# Fitting a helical minibinder to ribosomal protein S7

The site on 30S ribosomal protein S7 posed a mixed chemical problem: exposed hydrophobic side chains lay among many lysines and arginines. A binder had to cover the greasy surface while leaving those charges access to water or polar partners.

Target sequence: MNTVERLLNKLMRSEKWTGKKYSAYRVLREAFEIVAERTKQNPVQVLINAIENAAPREEVTRLKYGGIAVPKAVDVSPSRRVDVALRNIAIGATNASFKSKKPIANCLADEIMNAAKNDAASFAVNKKEEIERIAASAR

Starting minibinder, 77 residues: DEEKKQAKENLKITIEFLELYLESVEDEELYKAVDRFRKMMENSLKEFEKQGKMDEEVIQERFKQFSEMLDEIERKR

The predicted pose of the binder on its target:
């Protein structure tokens, strides 16, 4: 079993047992297959690169001092970095699928590959740069 | 036609992604925002199934509203 199949199995195990969401898991697998075919690389490594480029390192948070919220730039925890990157990759892919009327698996593959290249065509990369730009201004 | 079939499929999968995301969301305000968007997408699917038409501009506006809501939540946190 190759690395891509191992990742897909792990991502899909608990959802198979609920008896729903099979279409979403098929789409995720399809996107990985497209990435592998187009890049000739391990799609798990491509996704890791996409996450690294789409993960904000700093963000603005509101710190409360006696009930007053003050904006401050803070480091983003490693766990939150992955969560934000994955969220924005998914948002970018789904939005693109409605604009283009292309299969969502193709849009997801495109978003992953563009983010892995740190390309401005990626919604997730643009969102990461916005988050970090706002944080830089709050320093 | 094929574009309408693809748009329906994309909408269905979007709803499934939102449901999966909701299982992991712990922040109550974020949960409410995502759940509201999921319900809007479900209503869009119901309208498509009844009328055979999907208004792309309405769906894009709903994505814009969702993105703005997420930005608002982040600014408050």
């Amino acid at each position: 079993m190759n690395t891509v199949e191992r990742l897909l199995n792990k991502l899909m195990r608990s959802e198979k047992w609920t008896g729903k969401k099979y279409s979403a898991y098929r789409v995720l697998r399809e996107a990985f297959e497209i990435v592998a075919e187009r890049t000739k690389q391990n799609p798990v490594q491509v996704l890791i690169n996409a996450i690294e480029n789409a993960a904000p390192r700093e963000e603005v948070t509101r710190l409360k001092y006696g009930g007053i919220a003050v904006p401050k730039a803070v480091d983003v925890s490693p766990s939150r970095r992955v969560d934000v990157a994955l969220r924005n990759i998914a948002i970018g892919a789904t939005n693109a699928s409605f604009k283009s009327k292309k299969p969502i698996a193709n849009c997801l593959a495109d978003e992953i590959m563009n983010a892995a290249k740190n390309d401005a065509a990626s919604f997730a990369v643009n969102k990461k740069e916005e988050i970090e730009r706002i944080a830089a201004s709050a320093r | 036609d094929e574009e309408k079939k693809q748009a329906k499929e994309n909408l269905k999968i979007t709803i499934e992604f939102l449901e999966l995301y909701l299982e992991s969301v712990e922040d109550e305000e974020l949960y409410k925002a995502v759940d509201r968007f999921r319900k809007m997408m479900e209503n869009s699917l119901k309208e498509f199934e009844k009328q055979g038409k999907m208004d792309e501009e309405v769906i894009q506006e709903r994505f814009k509203q969702f993105s703005e809501m997420l930005d608002e939540i982040e600014r408050k946190r």

All structures and outcomes here were computed, and none was tested experimentally.

At the start, binder Leu11, Ile59 and Phe63 gathered around target Phe98, binder Phe17 rested on a neighbouring hydrophobic patch, and binder Asn10 hydrogen-bonded to the target backbone. Each variant was compared with its parent, the best design up to that point.

## 1. A7L, M54L, E56S and R75K

Once A7L, M54L, E56S and R75K were introduced, predicted binding tightened, and this variant became the parent. In binder helix 1, Ala7 had only grazed target Phe98, whereas Leu7 lay against Phe98 and Lys101, plausibly burying more hydrophobic surface.

In helix 3, Ser56 gave up a salt bridge to target Lys101, which binder Glu3 took over, and Lys75 gained a backbone hydrogen bond with target Thr61. Loop residue Leu54 made no lasting contact. No single mutation could be credited.

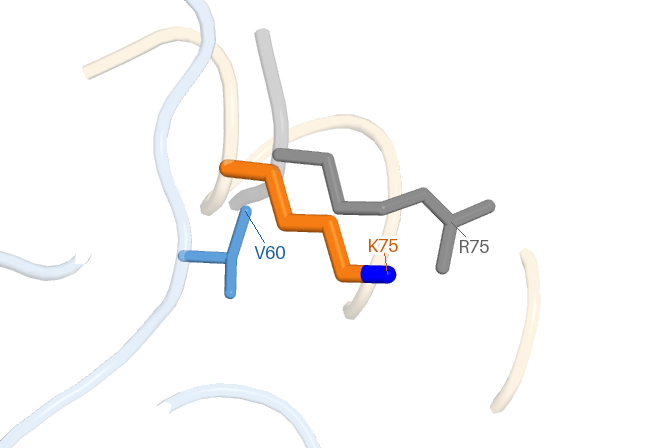
R75K near target Val60, with the parent laid onto the new pose, the old side chain gray, the new one orange and the target blue. Only one of the repeated predictions is pictured each time, with dashes for its possible hydrogen bonds; the text counts only contacts that most of the models share.

## 2. F17Y and F63L

The F17Y, F63L mutant was expected to bind far less avidly than the parent. Binder Phe17 had covered target Ala24, Val27 and Thr94, while binder Phe63 had covered Thr94, Asn95 and Phe98. The variant could not be placed reliably, perhaps because one ring brought a hydroxyl into greasy surroundings while the other disappeared.

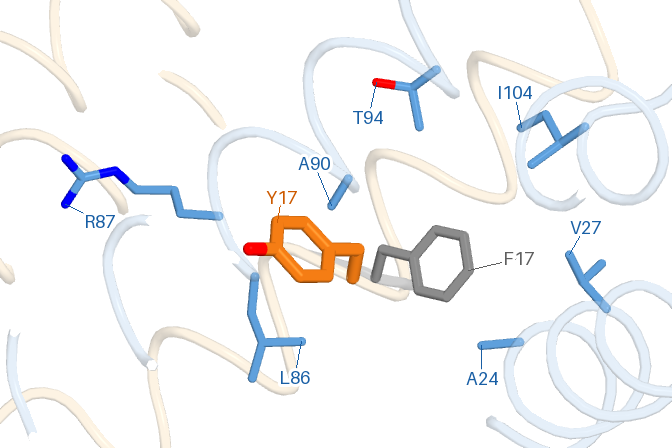
F17Y laid onto the parent's pose, near target Ala24, Val27, Thr94 and Ile104.

## 3. L7W and T14L

For L7W with T14L, predicted binding moved sharply downward. Binder Leu7 had fitted against target Phe98 and Lys101, and nearby Thr14 had brushed target Thr94, Phe98 and Ile104. No dependable complex emerged, so crowding by the two larger side chains remained only a possible explanation.

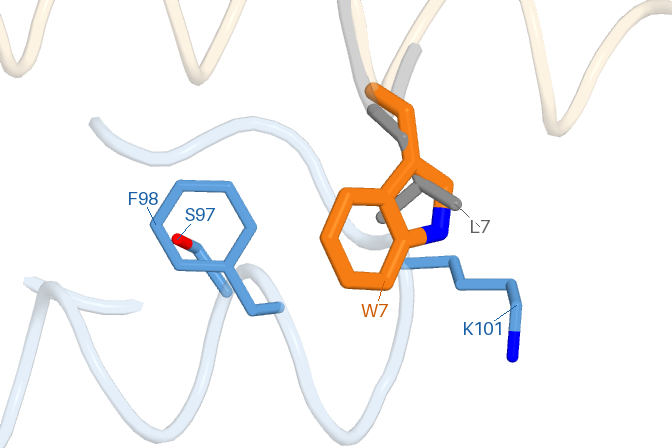
L7W beside target Ser97, Phe98 and Lys101.

## 4. Q6F and E23I

With Q6F and E23I in place, the design became a much weaker binder in the model. In binder helix 1, Gln6 had leaned on target Lys102 and Pro103, and Glu23 had paired with target Lys21. The variant's position was uncertain, but isoleucine could not form that salt bridge, and hydrophobic replacements may have suited these charged surroundings poorly.

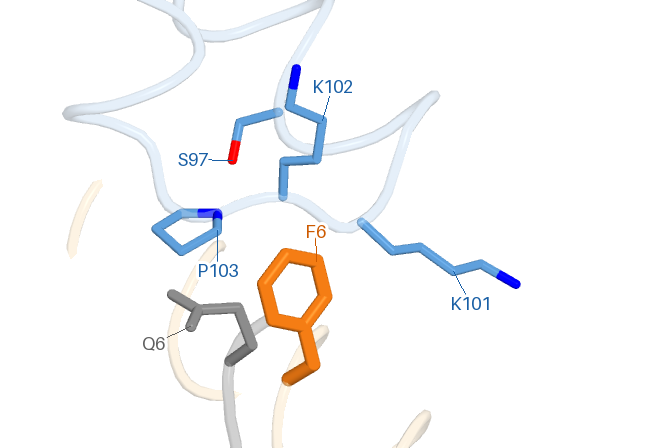
Q6F near target Ser97, Lys101, Lys102 and Pro103.

## 5. F17V and I59Q

The F17V, I59Q mutant was predicted to bind much less avidly than the parent, and no convincing arrangement was found. Valine probably could not span target Ala24, Val27 and Thr94 as binder Phe17 had. In helix 3, glutamine put a polar amide where Ile59 had met target Phe98.

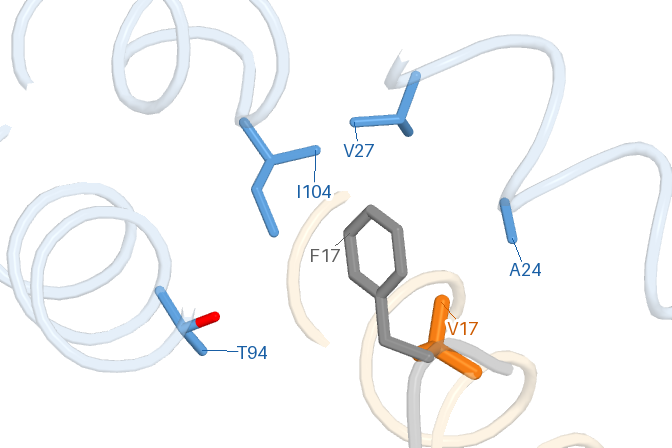
F17V with target Ala24, Val27, Thr94 and Ile104.

## 6. L7G and L20A

The computed direction for binding after L7G and L20A was downward. Binder Gly7 lost target Lys101 and only skimmed Phe98, while binder Ala20 gave up target Tyr25 and hardly reached Lys21. Both mutations removed hydrophobic surface, and glycine may also have loosened helix 1.

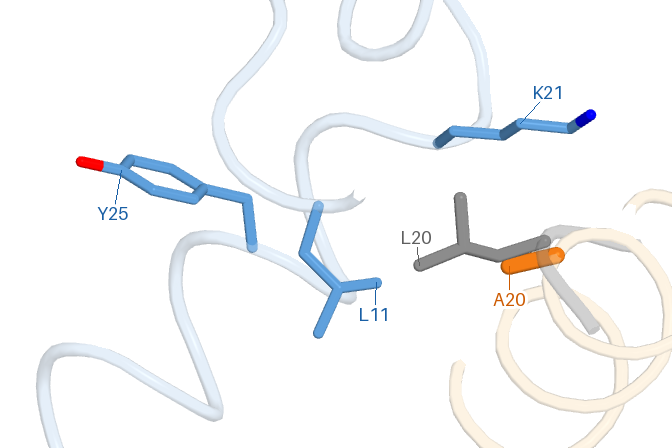
L20A near target Leu11, Lys21 and Tyr25.

## 7. T14I and K75I

Once T14I and K75I were made, modelled binding became far weaker, with no clear placement on the target. Binder Thr14 had sat at the edge of target Thr94, Phe98 and Ile104, where isoleucine may have fitted poorly. Binder Lys75 had made a backbone hydrogen bond with target Thr61, so losing its charge was not an obvious explanation.

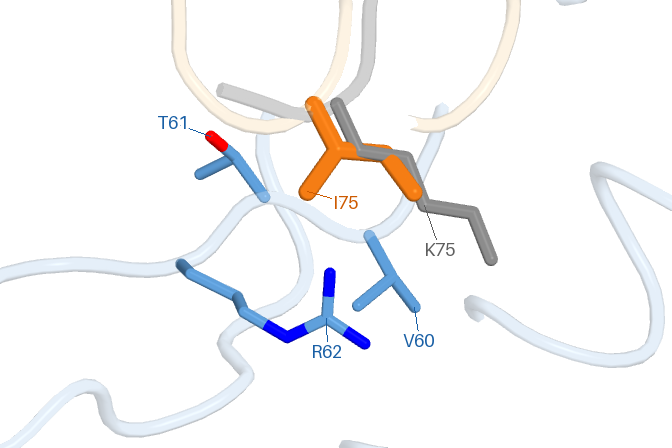
K75I alongside target Val60, Thr61 and Arg62.

## 8. L20M and E74D

The L20M, E74D mutant was expected to bind more avidly than the parent, and both mutations were carried forward. Binder Leu20 had rested on target Tyr25; the longer, more flexible Met20 reached target Trp17 and Lys21. Binder Asp74 kept glutamate's salt bridges to target Arg80 and Arg87 with a shorter side chain.

Elsewhere, binder Phe17 regained a contact with target Leu28. Improved seating of helix 1 was a plausible cause, although neither mutation was tried alone.

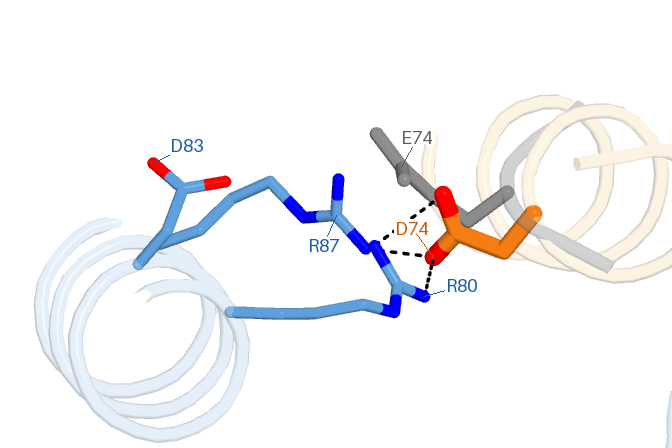
E74D with target Arg80, Asp83 and Arg87.

## 9. L11F and L70Q

L11F with L70Q sent predicted binding steeply downward. Binder Leu11 had touched target Phe98, and binder Leu70 had lain along target Arg87. The new geometry was unresolved, but a ring may have crowded the first contact while an amide offered less hydrophobic surface to the second.

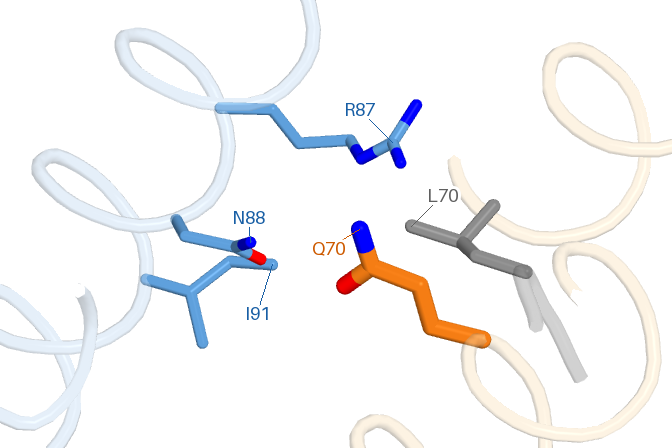
L70Q beside target Arg87, Asn88 and Ile91.

## 10. Q60Y and E72A

After Q60Y and E72A were introduced, predicted binding weakened. In binder helix 3, Tyr60 kept glutamine's contact with target Lys99 and added Asn95, but Ala72 lost the salt bridge to target Arg62. Binder Phe17 also slipped off target Val27 and Thr94. These losses apparently outweighed anything the new ring offered.

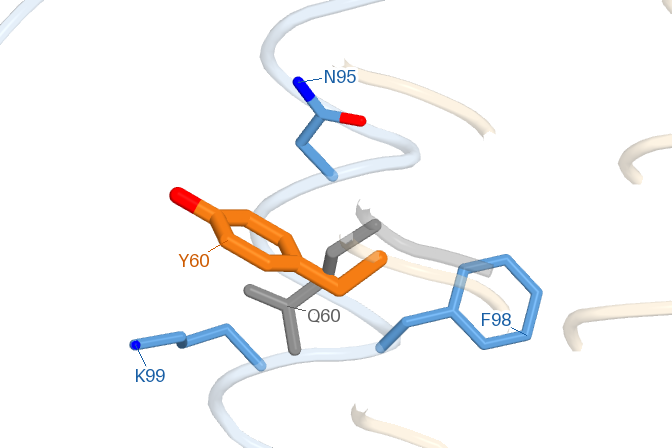
Q60Y near target Asn95, Phe98 and Lys99.

## 11. Q6Y and F17W

The Q6Y, F17W mutant was computed to bind less avidly than the parent. Binder Tyr6 added target Lys101 to its neighbours, and binder Trp17 exchanged target Leu28 for Ala90, Ile104 and Leu108. However, binder Asn10 lost its hydrogen bond to the backbone of target Ser97. The larger side chains may have bought extra contact at the cost of precise alignment.

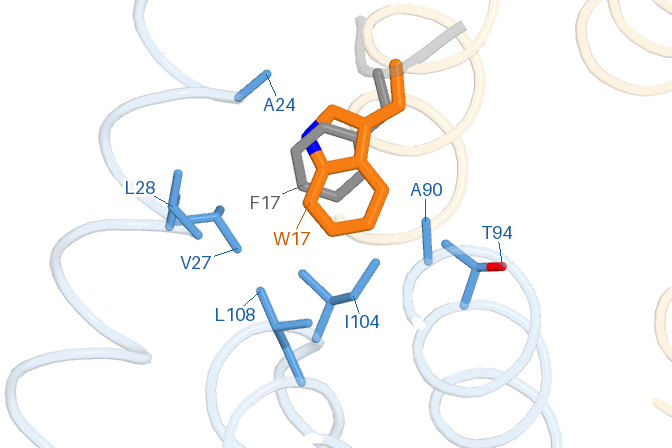
F17W among target Ala24, Val27, Leu28, Ala90, Thr94, Ile104 and Leu108.

## 12. E23K and F63L

For E23K with F63L, the direction of predicted binding was strongly downward, and no trustworthy complex resulted. Binder Lys23 put a positive charge where glutamate had paired with target Lys21, while Leu63 removed the ring that had met target Thr94, Asn95 and Phe98. F63L had also appeared in variant 2, which made it suspect without isolating it.

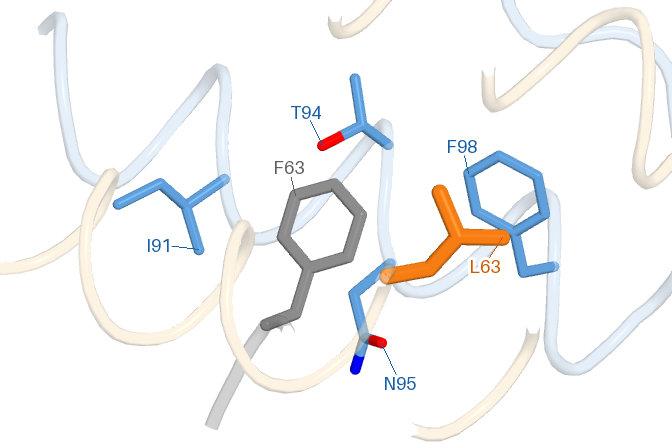
F63L laid onto the parent's pose, with target Ile91, Thr94, Asn95 and Phe98.

## 13. E23K, F66I, D71L and R77P

Once E23K, F66I, D71L and R77P were combined, modelled binding became much weaker and the binder's location doubtful. Gone were the acids that had paired with target Lys21 and Lys127, along with a ring near target Ile91. Proline may also have disturbed the binder's tail, where Arg77 had made a backbone hydrogen bond with target Thr61.

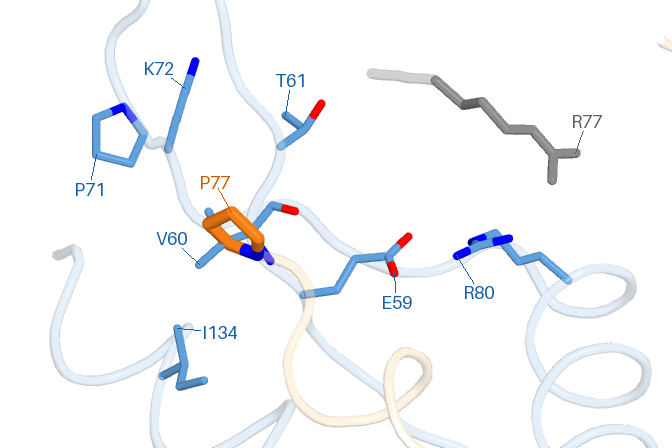
R77P laid onto the parent's pose, near target Glu59, Val60, Thr61 and Arg80.

## 14. T14S and S56W

The T14S, S56W mutant was expected to hold the target less tightly than the parent did. Binder Ser14 kept threonine's glancing contacts, and Trp56 pressed on target Phe98, which serine had only brushed. Yet binder Phe17 lost target Val27 and Thr94, and binder Phe63 lost target Asn95, suggesting that a local gain had disturbed packing elsewhere.

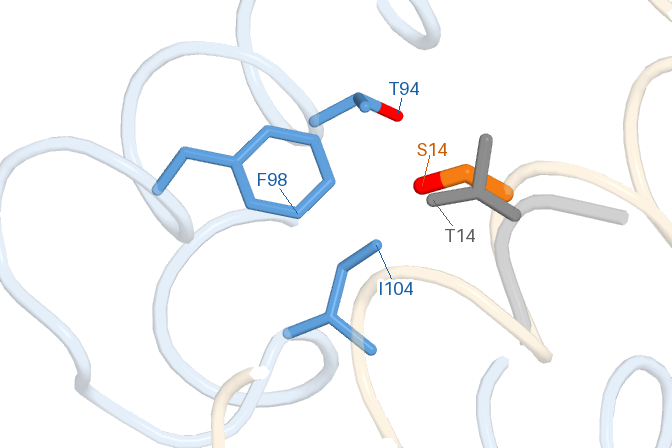
T14S with target Thr94, Phe98 and Ile104.

## 15. Y21H and F63I

With Y21H and F63I, computed binding fell a long way. Binder Tyr21 had lain against target Arg87, and binder Phe63 against target Thr94, Asn95 and Phe98. The binder shifted, and neither replacement held a stable contact. The two large aromatic side chains may have helped to set its orientation.

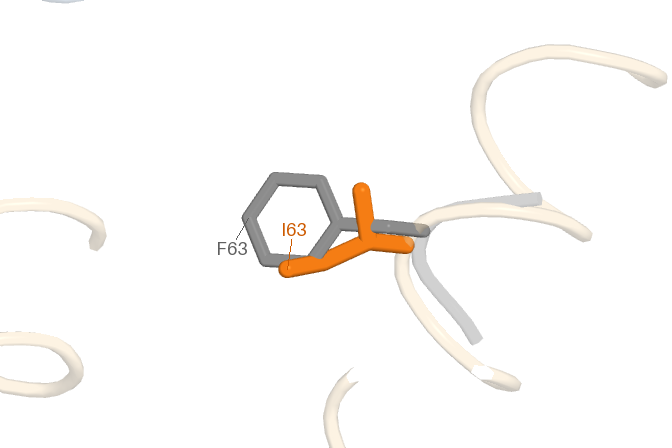
F63I, with the parent laid onto the variant's pose.

## 16. K12E and K76N

Once K12E and K76N were introduced, the design was predicted to bind more tightly and became the parent. Near the end of binder helix 3, Lys76 had scarcely reached target Thr61, whereas Asn76 hydrogen-bonded to target Arg62.

Binder position 12 made no persistent contact before or after, so contacts could not explain any contribution from it. Both mutations made the binder more negative, which may have suited the basic target.

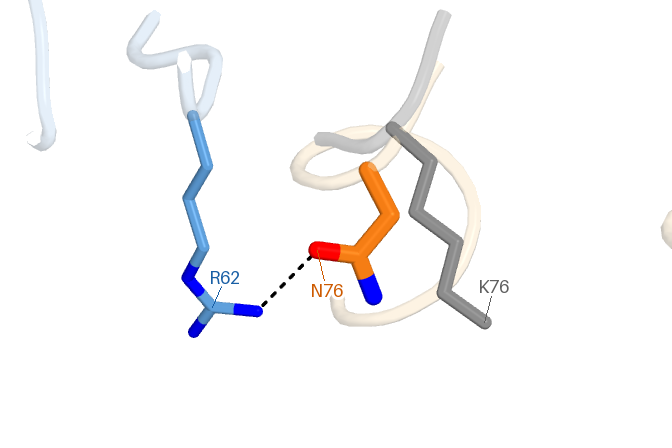
K76N beside target Arg62.

## 17. F66L and N76F

The F66L, N76F mutant was predicted to bind far less avidly than the parent. Binder Phe66 had rested on target Ile91, and Asn76 had bonded to target Arg62. Neither replacement stayed in contact, the binder moved, and its Glu16 lost packing against target Lys20, Lys21 and Ala24. Changes in helix 3 thus seemed to reach across to helix 1.

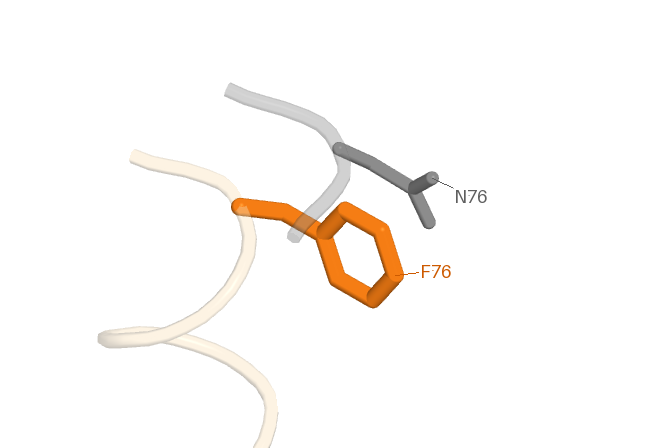
N76F, with the parent superimposed on the variant's pose.

## 18. L7W, T14K, E72D and D74Q

L7W, T14K, E72D and D74Q together drove predicted binding far downward, leaving no credible bound structure. Binder Trp7 and Lys14 introduced bulk and charge at positions that had faced target Phe98. Asp72 shortened the acid paired with target Arg62, and Gln74 neutralized the partner of target Arg80 and Arg87. Any of these could have contributed.

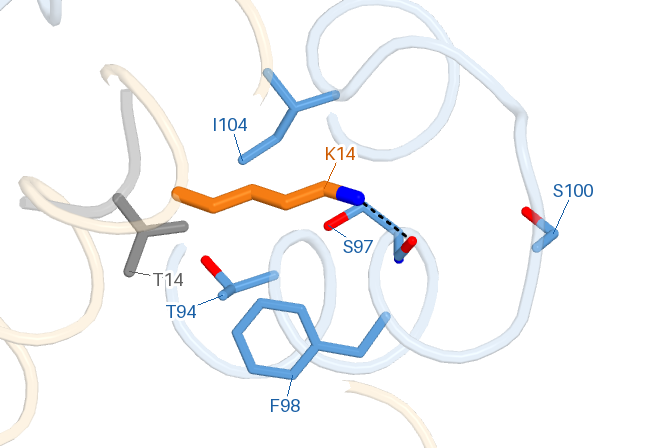
T14K near target Thr94, Ser97, Phe98, Ser100 and Ile104.

## 19. L7V, F17N, I59V and F66N

After L7V, F17N, I59V and F66N were made, expected binding became far weaker, and the model could not settle on a complex. The valines shortened two binder side chains that had met target Phe98. The asparagines replaced rings that had covered target Ala24, Leu28, Thr94 and Ile91, probably removing much of the hydrophobic fit.

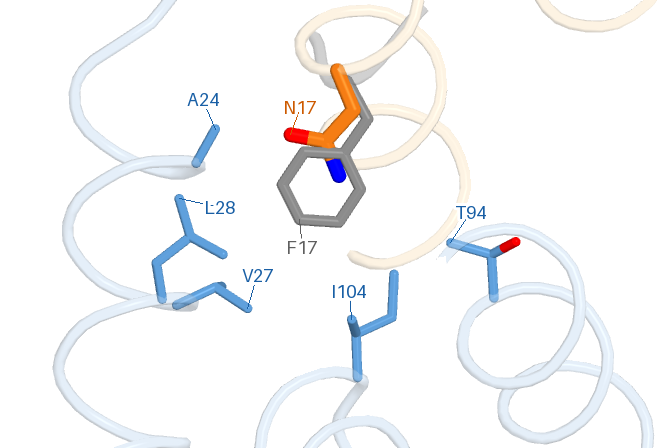
F17N laid onto the parent's pose, with target Ala24, Val27, Leu28, Thr94 and Ile104.

## What the predictions favored

Variant 16 was the best overall, with a confidently modelled interface and far better predicted binding than the start. It carried A7L, K12E, L20M, M54L, E56S, E74D, R75K and K76N.

Final sequence: DEEKKQLKENLEITIEFLEMYLESVEDEELYKAVDRFRKMMENSLKEFEKQGKLDSEVIQERFKQFSEMLDEIDKNR

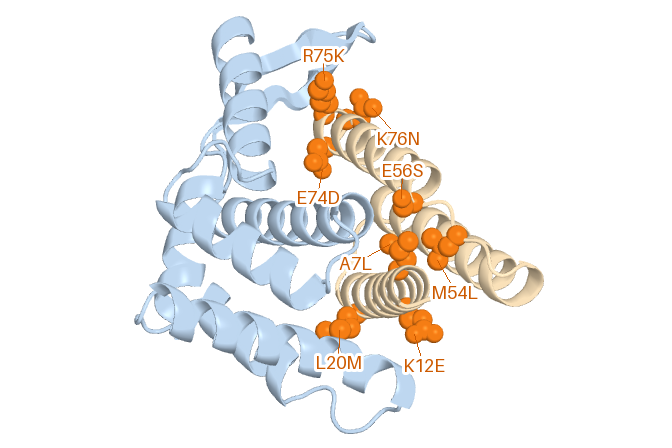
The whole final complex, with the target pale blue, the binder pale orange and side chains that differ from the start as orange spheres.

Because mutations always came in groups, preferences at single positions remained inferences. The predictions favored a closely fitted hydrophobic centre, with binder Leu7, Leu11, Ile59 and Phe63 around target Phe98. They also favored phenylalanine at binder position 17 against target Ala24, Leu28 and Thr94, and at 66 against Ile91. Flexible Met20 finished against target Leu11, Lys21 and Tyr25, while binder Tyr21 and Leu70 met target Arg87.

Around that centre, the favored chemistry was polar and largely acidic. Binder Glu3, Glu9, Glu23, Asp71 and Glu72 paired with target Lys101, Arg26, Lys21, Lys127 and Arg62, respectively, and Asp74 with target Arg80 and Arg87. Binder Asn76 hydrogen-bonded to target Arg62, and Asn10, never varied, to the target backbone.

The changes to avoid, by these predictions, were replacing the binder's phenylalanines at 17, 63 and 66, enlarging Thr14, moving away from leucine's size at 7, and removing or reversing the paired acids. Added bulk was disfavored even where it made new contacts, apparently because it displaced those already there.